The target is a DRBM domain-containing protein from Agaricales.

Target sequence: MSTNQHFRMQLNNRCQYLGKSHKFEDSTTGPQHQPTWTSIAYVNGIEYGQGSGPSRDVAKERAAQQALNALG

Starting antibody Fv, numbered sequentially along each chain: VH: EVQLLESGGGVVQPGGSLRLSCAASGFNFDLYEMNWVRQAPGRGLEWVSAIDGDGETAYYADSVKGRFTISRDNSKNTLYLQMNSLRAEDTAVYYCAKARTTRVPISSTGGLAYWGQGTLVTVSS VL: DIVMTQSPLSLPVTPGEPASISCRSSQSVVNSRGRNKLDWYLQKPGQSPQLLIYLASNRASGVPDRFSGSGSGTDFTLKISRVEAEDVGVYYCMQYLQYPYTFGQGTRLEIK

In silico complex, binder last:
Amino acid sequence: MSTNQHFRMQLNNRCQYLGKSHKFEDSTTGPQHQPTWTSIAYVNGIEYGQGSGPSRDVAKERAAQQALNALG
Amino acid sequence: EVQLLESGGGVVQPGGSLRLSCAASGFNFDLYEMNWVRQAPGRGLEWVSAIDGDGETAYYADSVKGRFTISRDNSKNTLYLQMNSLRAEDTAVYYCAKARTTRVPISSTGGLAYWGQGTLVTVSS
Amino acid sequence: DIVMTQSPLSLPVTPGEPASISCRSSQSVVNSRGRNKLDWYLQKPGQSPQLLIYLASNRASGVPDRFSGSGSGTDFTLKISRVEAEDVGVYYCMQYLQYPYTFGQGTRLEIK
């Protein structure tokens, strides 16, 4: 199984260390019983990552992973 | 139809603890960020804490970090605020508030769209 | 933290006349997708706050069209074209671009 479930926590920790504010904004599309989730990770209002998936959790982990990569 | 009802306020001594609850109905609770906002008597509004829809990420004002813990139970449609090491400055009406919709362009979500009636917390010796 | 500054803090208005409230942020509240993360709230006497305007310029459901919001970046205005007695209360702007969310000090609107 994947170890990527920790990316949101790592993003939180990285932003705390850097003195920056992170924020996820999520939305859904498609039918309510099978929505597609999209999540954007902002750092100080700047988009650093975006993810999509069948659940909020998957979308947020993907967005967080992208944001971590962008933060370097 | 959105309803938010806070409870658990009361009078406590400095250093004491309280747990606030906010019962939510009329919407899919787990879709939305939830917030606590407080208002000291005769004063303005102060944001206290937020938690995202899945309950995994929480945020706090500096004035409450390390003392307050926000949580949610999505199976019970209930938001919580555990308040420890209370100070006189924490005396306020505490409101829970629901963020705006998840089904519009993602950049348009957030804010404090619906508010409860509030519950009073008084910290005095 | 983003500091929100409202003016005036006290606003006596004659019924039927316009009112204008300014809100200025210490830094831009626009996200990278171009949205002004700035809402306006009204707290009527003895009540909880209620949302009036979201994303700087959009009226919330049930808000009369005599209320309008404008501005971008750091400088925002709430206008009431003709003040009615039911508009009495304290008006707050709030930024939610980043945590912590921060409110202006409030503008108390009163009928004189």
């Amino acid at each position: 199984m994947s170890t990527n479930q920790h990316f949101r926590m790592q993003l939180n920790n990285r932003c705390q260390y850097l003195g920056k504010s992170h924020k996820f904004e999520d939305s859904t599309t498609g039918p309510q019983h099978q929505p597609t989730w999209t999540s954007i990770a902002y750092v100080n209002g700047i988009e650093y990552g975006q993810g999509s998936g069948p659940s909020r959790d998957v979308a947020k982990e993907r967005a967080a992973q992208q944001a971590l990569n962008a933060l370097g | 139809e959105v309803q938010l009802l806070e409870s658990g306020g009361g009078v406590v001594q400095p250093g004491g603890s309280l747990r606030l609850s906010c019962a939510a109905s009329g919407f899919n609770f787990d879709l939305y960020e939830m917030n606590w906002v407080r208002q000291a008597p005769g004063r303005g509004l102060e944001w206290v804490s937020a938690i995202d829809g899945d309950g995994e990420t929480a945020y706090y004002a500096d004035s409450v970090k390390g003392r307050f813990t926000i949580s949610r139970d999505n199976s019970k449609n209930t938001l919580y605020l555990q308040m420890n090491s209370l100070r006189a400055e924490d005396t306020a009406v505490y409101y829970c508030a629901k963020a705006r919709t998840t089904r519009v362009p993602i950049s348009s979500t957030g804010g404090l769209a619906y508010w409860g009636q509030g519950t009073l917390v008084t910290v005095s010796s | 933290d983003i500091v929100m500054t409202q003016s005036p803090l006290s606003l006596p208005v004659t019924p039927g006349e316009p009112a204008s409230i300014s809100c200025r942020s210490s830094q831009s509240v626009v996200n990278s997708r171009g949205r002004n993360k700035l809402d306006w709230y009204l707290q009527k006497p003895g009540q909880s706050p209620q949302l009036l305007i979201y994303l700087a310029s959009n009226r919330a459901s049930g808000v009369p069209d005599r209320f309008s919001g404008s501005g971008s970046g750091t400088d925002f205005t709430l206008k009431i074209s003709r003040v009615e007695a039911e508009d009495v209360g304290v008006y707050y702007c709030m930024q939610y671009l980043q945590y912590p969310y921060t409110f202006g000090q409030g503008t108390r609107l009163e009928i004189k």

All structures and binding changes described here are computed predictions, not measurements.

## Round 1: heavy G53Y

Q: Heavy G53, in CDR-H2, just grazes target R56. What is the verdict on G53Y: tighter, looser or unchanged predicted binding?

A: Looser, so the starting design remains the incumbent. The variant cannot be placed reliably on the target. Perhaps this loop has no room for a tyrosine ring, or needs the backbone freedom of glycine.

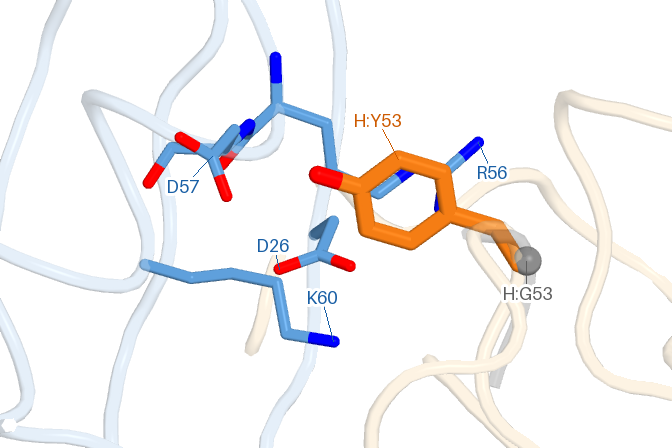
Heavy G53Y overlaid on the earlier pose near target D26, R56, D57 and K60, with the old side chain gray, the new one orange and target residues blue. These views use one predicted model apiece and draw its polar contacts as dashes; some don't hold up in repeat predictions, and the text doesn't count them.

## Round 2: heavy I106S, light R33N and Q98T

Q: Heavy I106 (CDR-H3) lies against target E25 to S27 and T38 to I40. Light R33 (CDR-L1) touches target I40, salt-bridges E47 and hydrogen-bonds Q50, while light Q98 (CDR-L3) meets target S21. Do these mutations help or hurt?

A: They hurt predicted binding, and no dependable arrangement emerges. Shorter side chains plausibly give up packing and a charge pair, though no single mutation can be blamed.

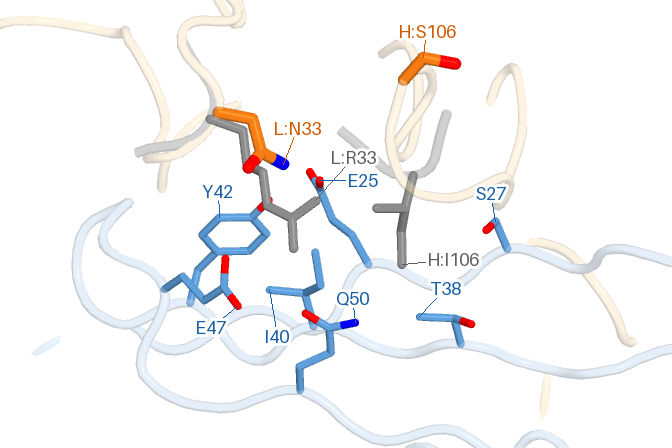
Heavy I106S and light R33N overlaid on the earlier pose, with target E25, I40, E47 and Q50.

## Round 3: light Y99F

Q: Light Y99 (CDR-L3) rests against target K23, and its backbone hydrogen-bonds target S21. Is predicted binding lower or higher after Y99F?

A: Essentially the same, so the incumbent keeps tyrosine. Phenylalanine preserves both contacts, suggesting that the hydroxyl is dispensable. Target K23 also gains a hydrogen bond with the light Y96 backbone and packing from light Y101, without evident benefit.

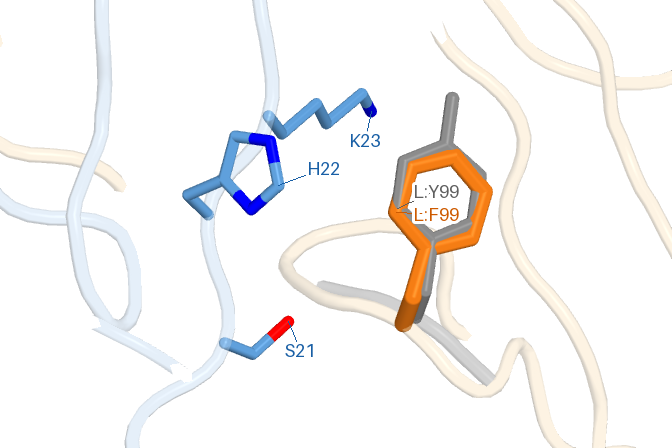
Light Y99F beside target S21, H22 and K23.

## Round 4: heavy R100W, R103Q and L112D

Q: In CDR-H3, heavy R103 hydrogen-bonds target T28 and the G30 backbone, while heavy R100 and L112 have no lasting target contact. Is this variant predicted to improve on the incumbent?

A: Yes, and all three mutations carry forward. Heavy Q103 only brushes target D26 and S27, and the other two positions remain unengaged. Light N31 gains contact with target G45, and the light Y96 backbone bonds to target K23. However, heavy L31 loses target W37 and R56, and heavy I106 loses target E25. These contacts do not clearly explain the gain; the loop's altered shape or reduced positive charge may contribute.

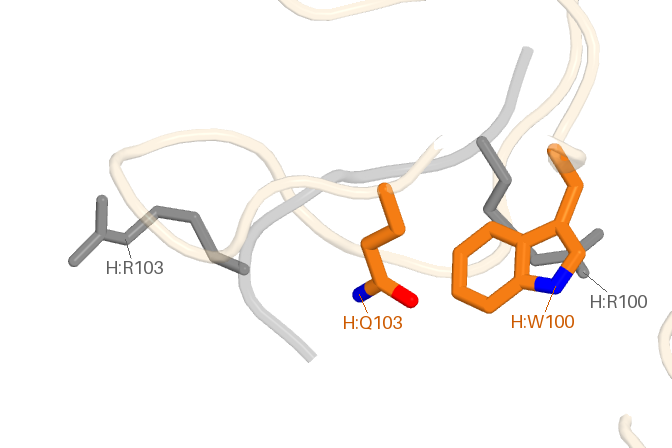
Heavy R103Q and R100W, with the old binder overlaid on the new pose and no target residue close enough to draw.

## Round 5: heavy D52N and E56R, light Y101L

Q: In CDR-H2, heavy D52 salt-bridges target K60 and heavy E56 skims target R8. Light Y101 (CDR-L3) hydrogen-bonds target K23. Would you expect these mutations to destabilise the complex?

A: Yes, the predicted destabilisation is large, leaving no credible binding geometry. Removing two acids and adding an arginine probably suits this basic patch poorly, and leucine cannot supply tyrosine's hydrogen bond. Their separate costs are unknown.

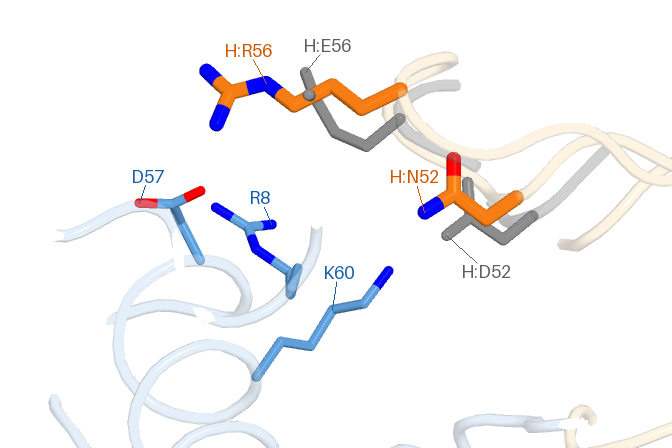
Heavy E56R and D52N overlaid on the earlier pose near target R8, D57 and K60.

## Round 6: light S32E

Q: Light S32 (CDR-L1) nestles against target I46 and hydrogen-bonds the backbones of target G45 and E47. What happens to affinity with S32E?

A: Predicted affinity falls sharply, and the antibody's placement becomes uncertain. Serine probably suits this close approach to the target backbone because it is small and polar. Glutamate is longer and may also repel target E47.

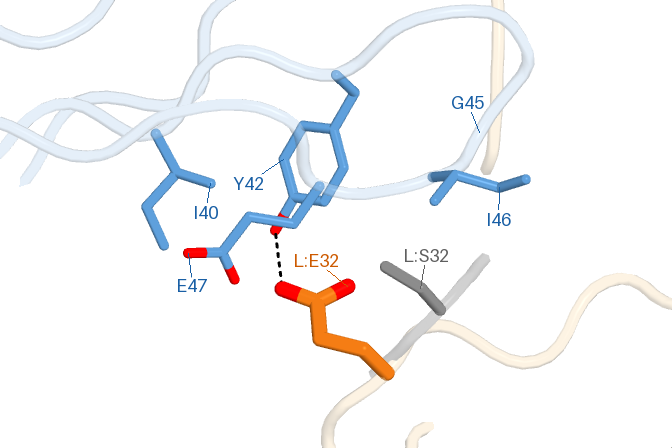
Light S32E with target I40, Y42, G45, I46 and E47.

## Round 7: light S32L, Y96H and Y101R

Q: Light S32 holds target G45 to E47, while in CDR-L3 the light Y96 backbone and Y101 side chain hydrogen-bond target K23. Is modelled binding tighter, looser or the same with all three replaced?

A: Much looser, with no trustworthy contacts to inspect. Leucine may crowd the serine site, as glutamate might have, and arginine may repel target K23, but the effects are entangled.

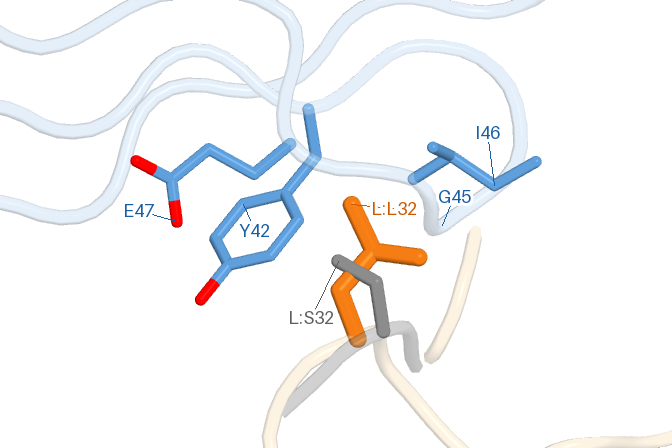
Light S32L overlaid on the earlier pose beside target Y42, G45, I46 and E47.

## Round 8: heavy T57W

Q: Heavy T57 (CDR-H2) makes only glancing contact with target H22. Does T57W help or hurt?

A: It helps predicted binding and joins the incumbent. Tryptophan spans target R8, M9 and N12 on a helix and H22 and F24 on a strand. Heavy E56 now packs and pairs with target R8, and heavy L31 regains target W37, although light Y99 loses its bond to target S21. The broad ring likely covers a surface that threonine could scarcely reach.

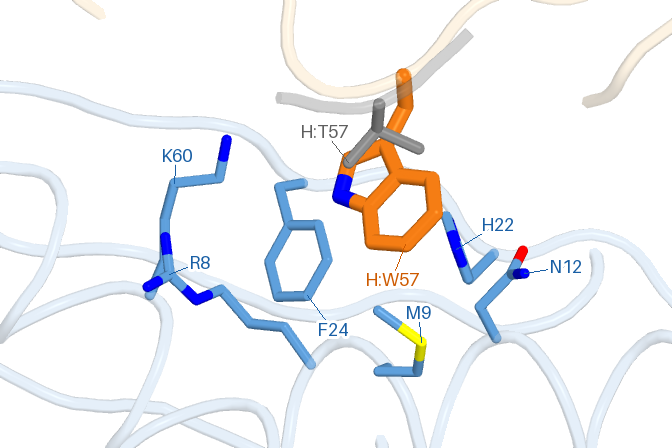
Heavy T57W among target R8, M9, N12, H22 and F24.

## Round 9: heavy S107T

Q: Heavy S107 (CDR-H3) has no persistent contact with the target. Does S107T leave predicted binding lower or higher?

A: Neither, and serine stays. Threonine finds no partner either, so its extra methyl group presumably has little to act on.

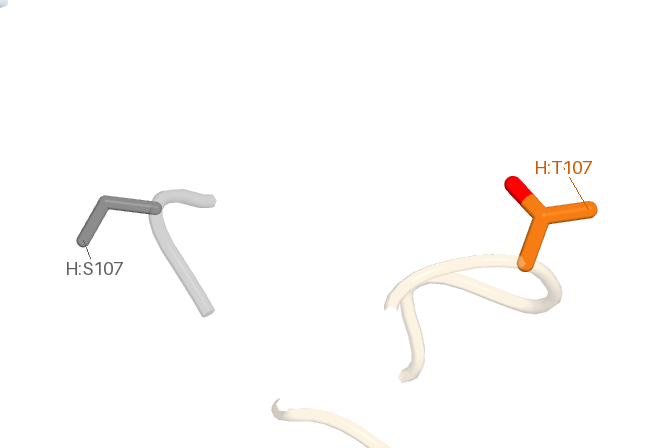
Heavy S107T, with the old binder overlaid on the new pose and no target residue within drawing range.

## Round 10: heavy E33G and I106D, light S32M

Q: Heavy E33 (CDR-H1), originally salt-bridged to target K23, now only grazes it, and heavy I106 no longer holds the target. Light S32 still grips target G45 to E47. Is this variant a predicted improvement on the incumbent?

A: No, it is a large step backward, with no well-defined complex. Another bulky replacement for light S32 fits the crowding explanation, though either heavy mutation could also be costly.

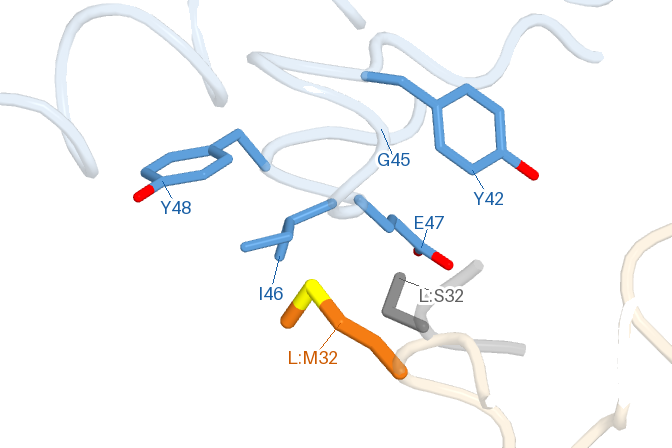
Light S32M with target Y42, G45, I46, E47 and Y48.

## Round 11: heavy Y59G

Q: Heavy Y59 (CDR-H2) leans on target H22 and hydrogen-bonds both its side chain and backbone. Would you expect Y59G to destabilise the complex?

A: Yes, the modelled complex is less stable. Glycine loses those contacts, and heavy E56 loses its salt bridges to target R8 and K60. New hydrogen bonds from heavy W57 to target H22 and light Y99 to target S21 apparently cannot compensate. Tyrosine may both grip the target and steady its own loop.

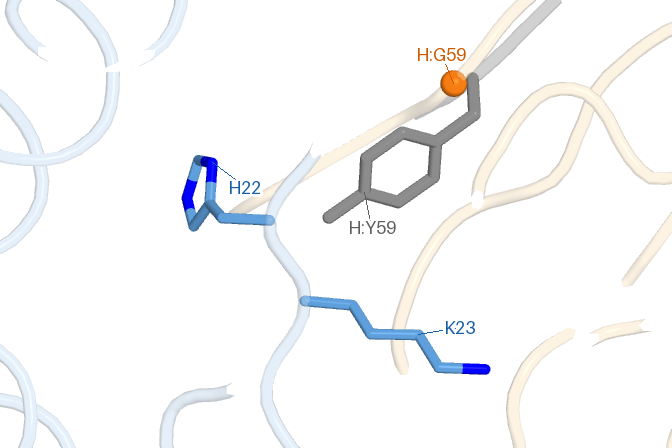
Heavy Y59G beside target H22 and K23.

## Round 12: heavy D54V, light Y96T and L97A

Q: Heavy D54 (CDR-H2) salt-bridges target R56 and K60, though it sits near the like-charged D57. In CDR-L3, the light Y96 backbone bonds to target K23, and light L97 covers target G45. How does affinity respond to these mutations?

A: Computed affinity drops steeply, and no convincing fit is found. Lost salt bridges and reduced light-chain packing may together outweigh any relief of repulsion from target D57.

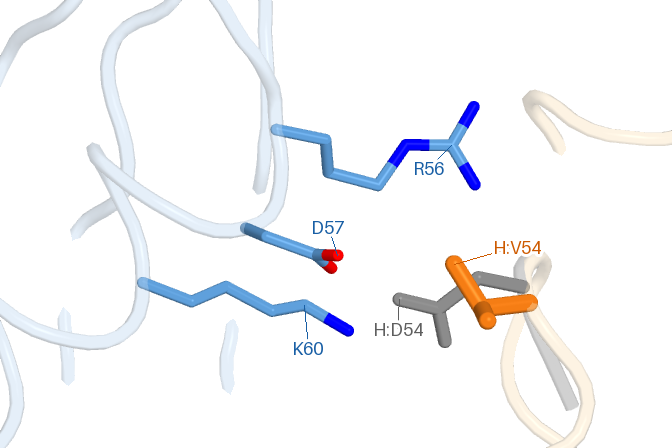
Heavy D54V with target R56, D57 and K60.

## Round 13: heavy Y59W, light L97I and Y101S

Q: Heavy Y59 engages target H22, light L97 touches target G45, and light Y101 bonds to target K23. What is your verdict on the variant: tighter, looser or the same?

A: Looser, by prediction. Light I97 retains target G45, but light S101 lets go of target K23, and heavy W59 hardly meets target H22. Heavy W57 also loses target F24, and light Q98 loses target N44. Alongside Y59G, this suggests that heavy position 59 needs tyrosine's shape and hydroxyl, although this round does not isolate it.

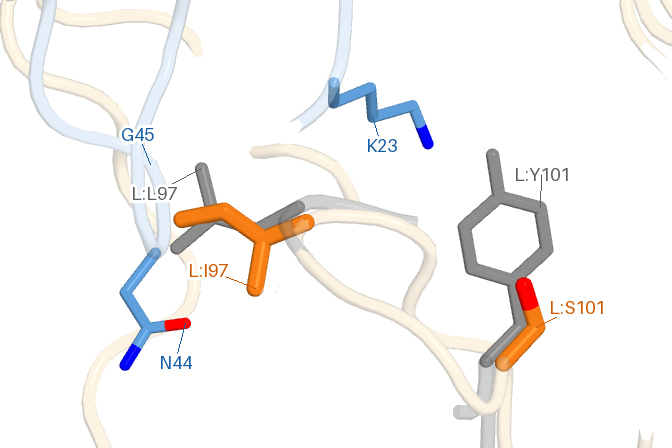
Light L97I and Y101S with target K23, N44 and G45.

## Round 14: heavy Y32H, A58T and I106T

Q: Heavy Y32 (CDR-H1), A58 (CDR-H2) and I106 (CDR-H3) all lack stable target contacts in the incumbent. Does mutating them help or hurt?

A: It helps predicted binding, and this variant becomes the incumbent. None of the new residues engages the target steadily, so contacts do not explain the gain. An indirect effect on loop shape is possible.

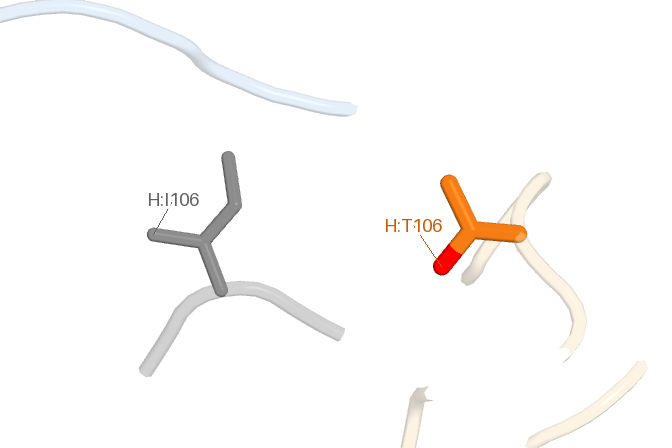
Heavy I106T, with the old binder overlaid on the new pose and no target residue near enough to show.

## Round 15: heavy S107T

Q: Heavy S107, now next to heavy T106, still has no regular target partner. Is predicted binding lower or higher after S107T in this setting?

A: Essentially the same, so the mutation is not kept. Threonine again forms no lasting contact, suggesting that either small side chain will do.

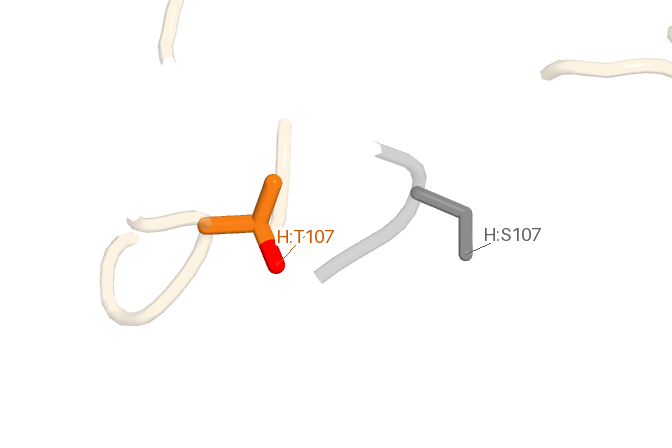
Heavy S107T, with the old binder superimposed on the new pose and no target residue close enough to draw.

## What the predictions favor

The best design comes from round 14 and carries heavy Y32H, T57W, A58T, R100W, R103Q, I106T and L112D. It is predicted to bind far better than the start, with moderate confidence in its interface.

Final sequence: VH: EVQLLESGGGVVQPGGSLRLSCAASGFNFDLHEMNWVRQAPGRGLEWVSAIDGDGEWTYYADSVKGRFTISRDNSKNTLYLQMNSLRAEDTAVYYCAKAWTTQVPTSSTGGDAYWGQGTLVTVSS VL: DIVMTQSPLSLPVTPGEPASISCRSSQSVVNSRGRNKLDWYLQKPGQSPQLLIYLASNRASGVPDRFSGSGSGTDFTLKISRVEAEDVGVYYCMQYLQYPYTFGQGTRLEIK

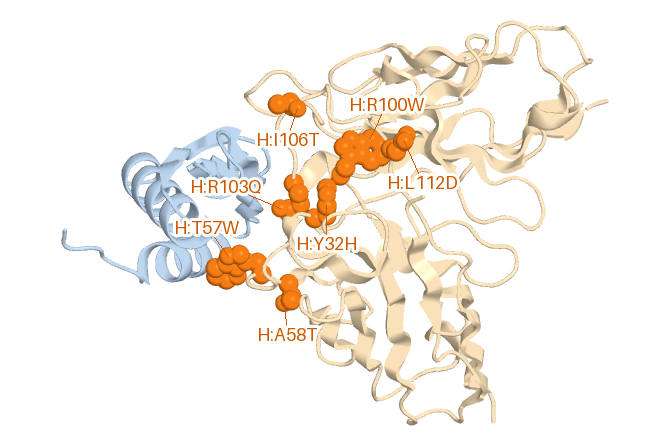
The final complex, with the target pale blue, the binder pale orange and mutated side chains as orange spheres.

On the heavy chain, the predictions favor acids at 52, 54 and 56 facing target R8, R56 and K60. They also favor a broad aromatic at heavy 57 bridging helix and strand, and tyrosine at heavy 59 against target H22. CDR-H3 accepts several mutations and ends without steady target contacts.

On the light chain, they favor a small serine at 32 against the backbone of target G45 to E47. Light R33 and K37 pair with target E47 and E25, light L97 covers target G45, and light Y101 bonds to target K23, although none of these is tested alone. Either tyrosine or phenylalanine serves at light 99.

The predictions argue against bulk at light 32 or heavy 53 and against removing the heavy Y59 side chain. Less directly, they discourage giving up the CDR-H2 acids or placing more positive charge beside the target's basic residues.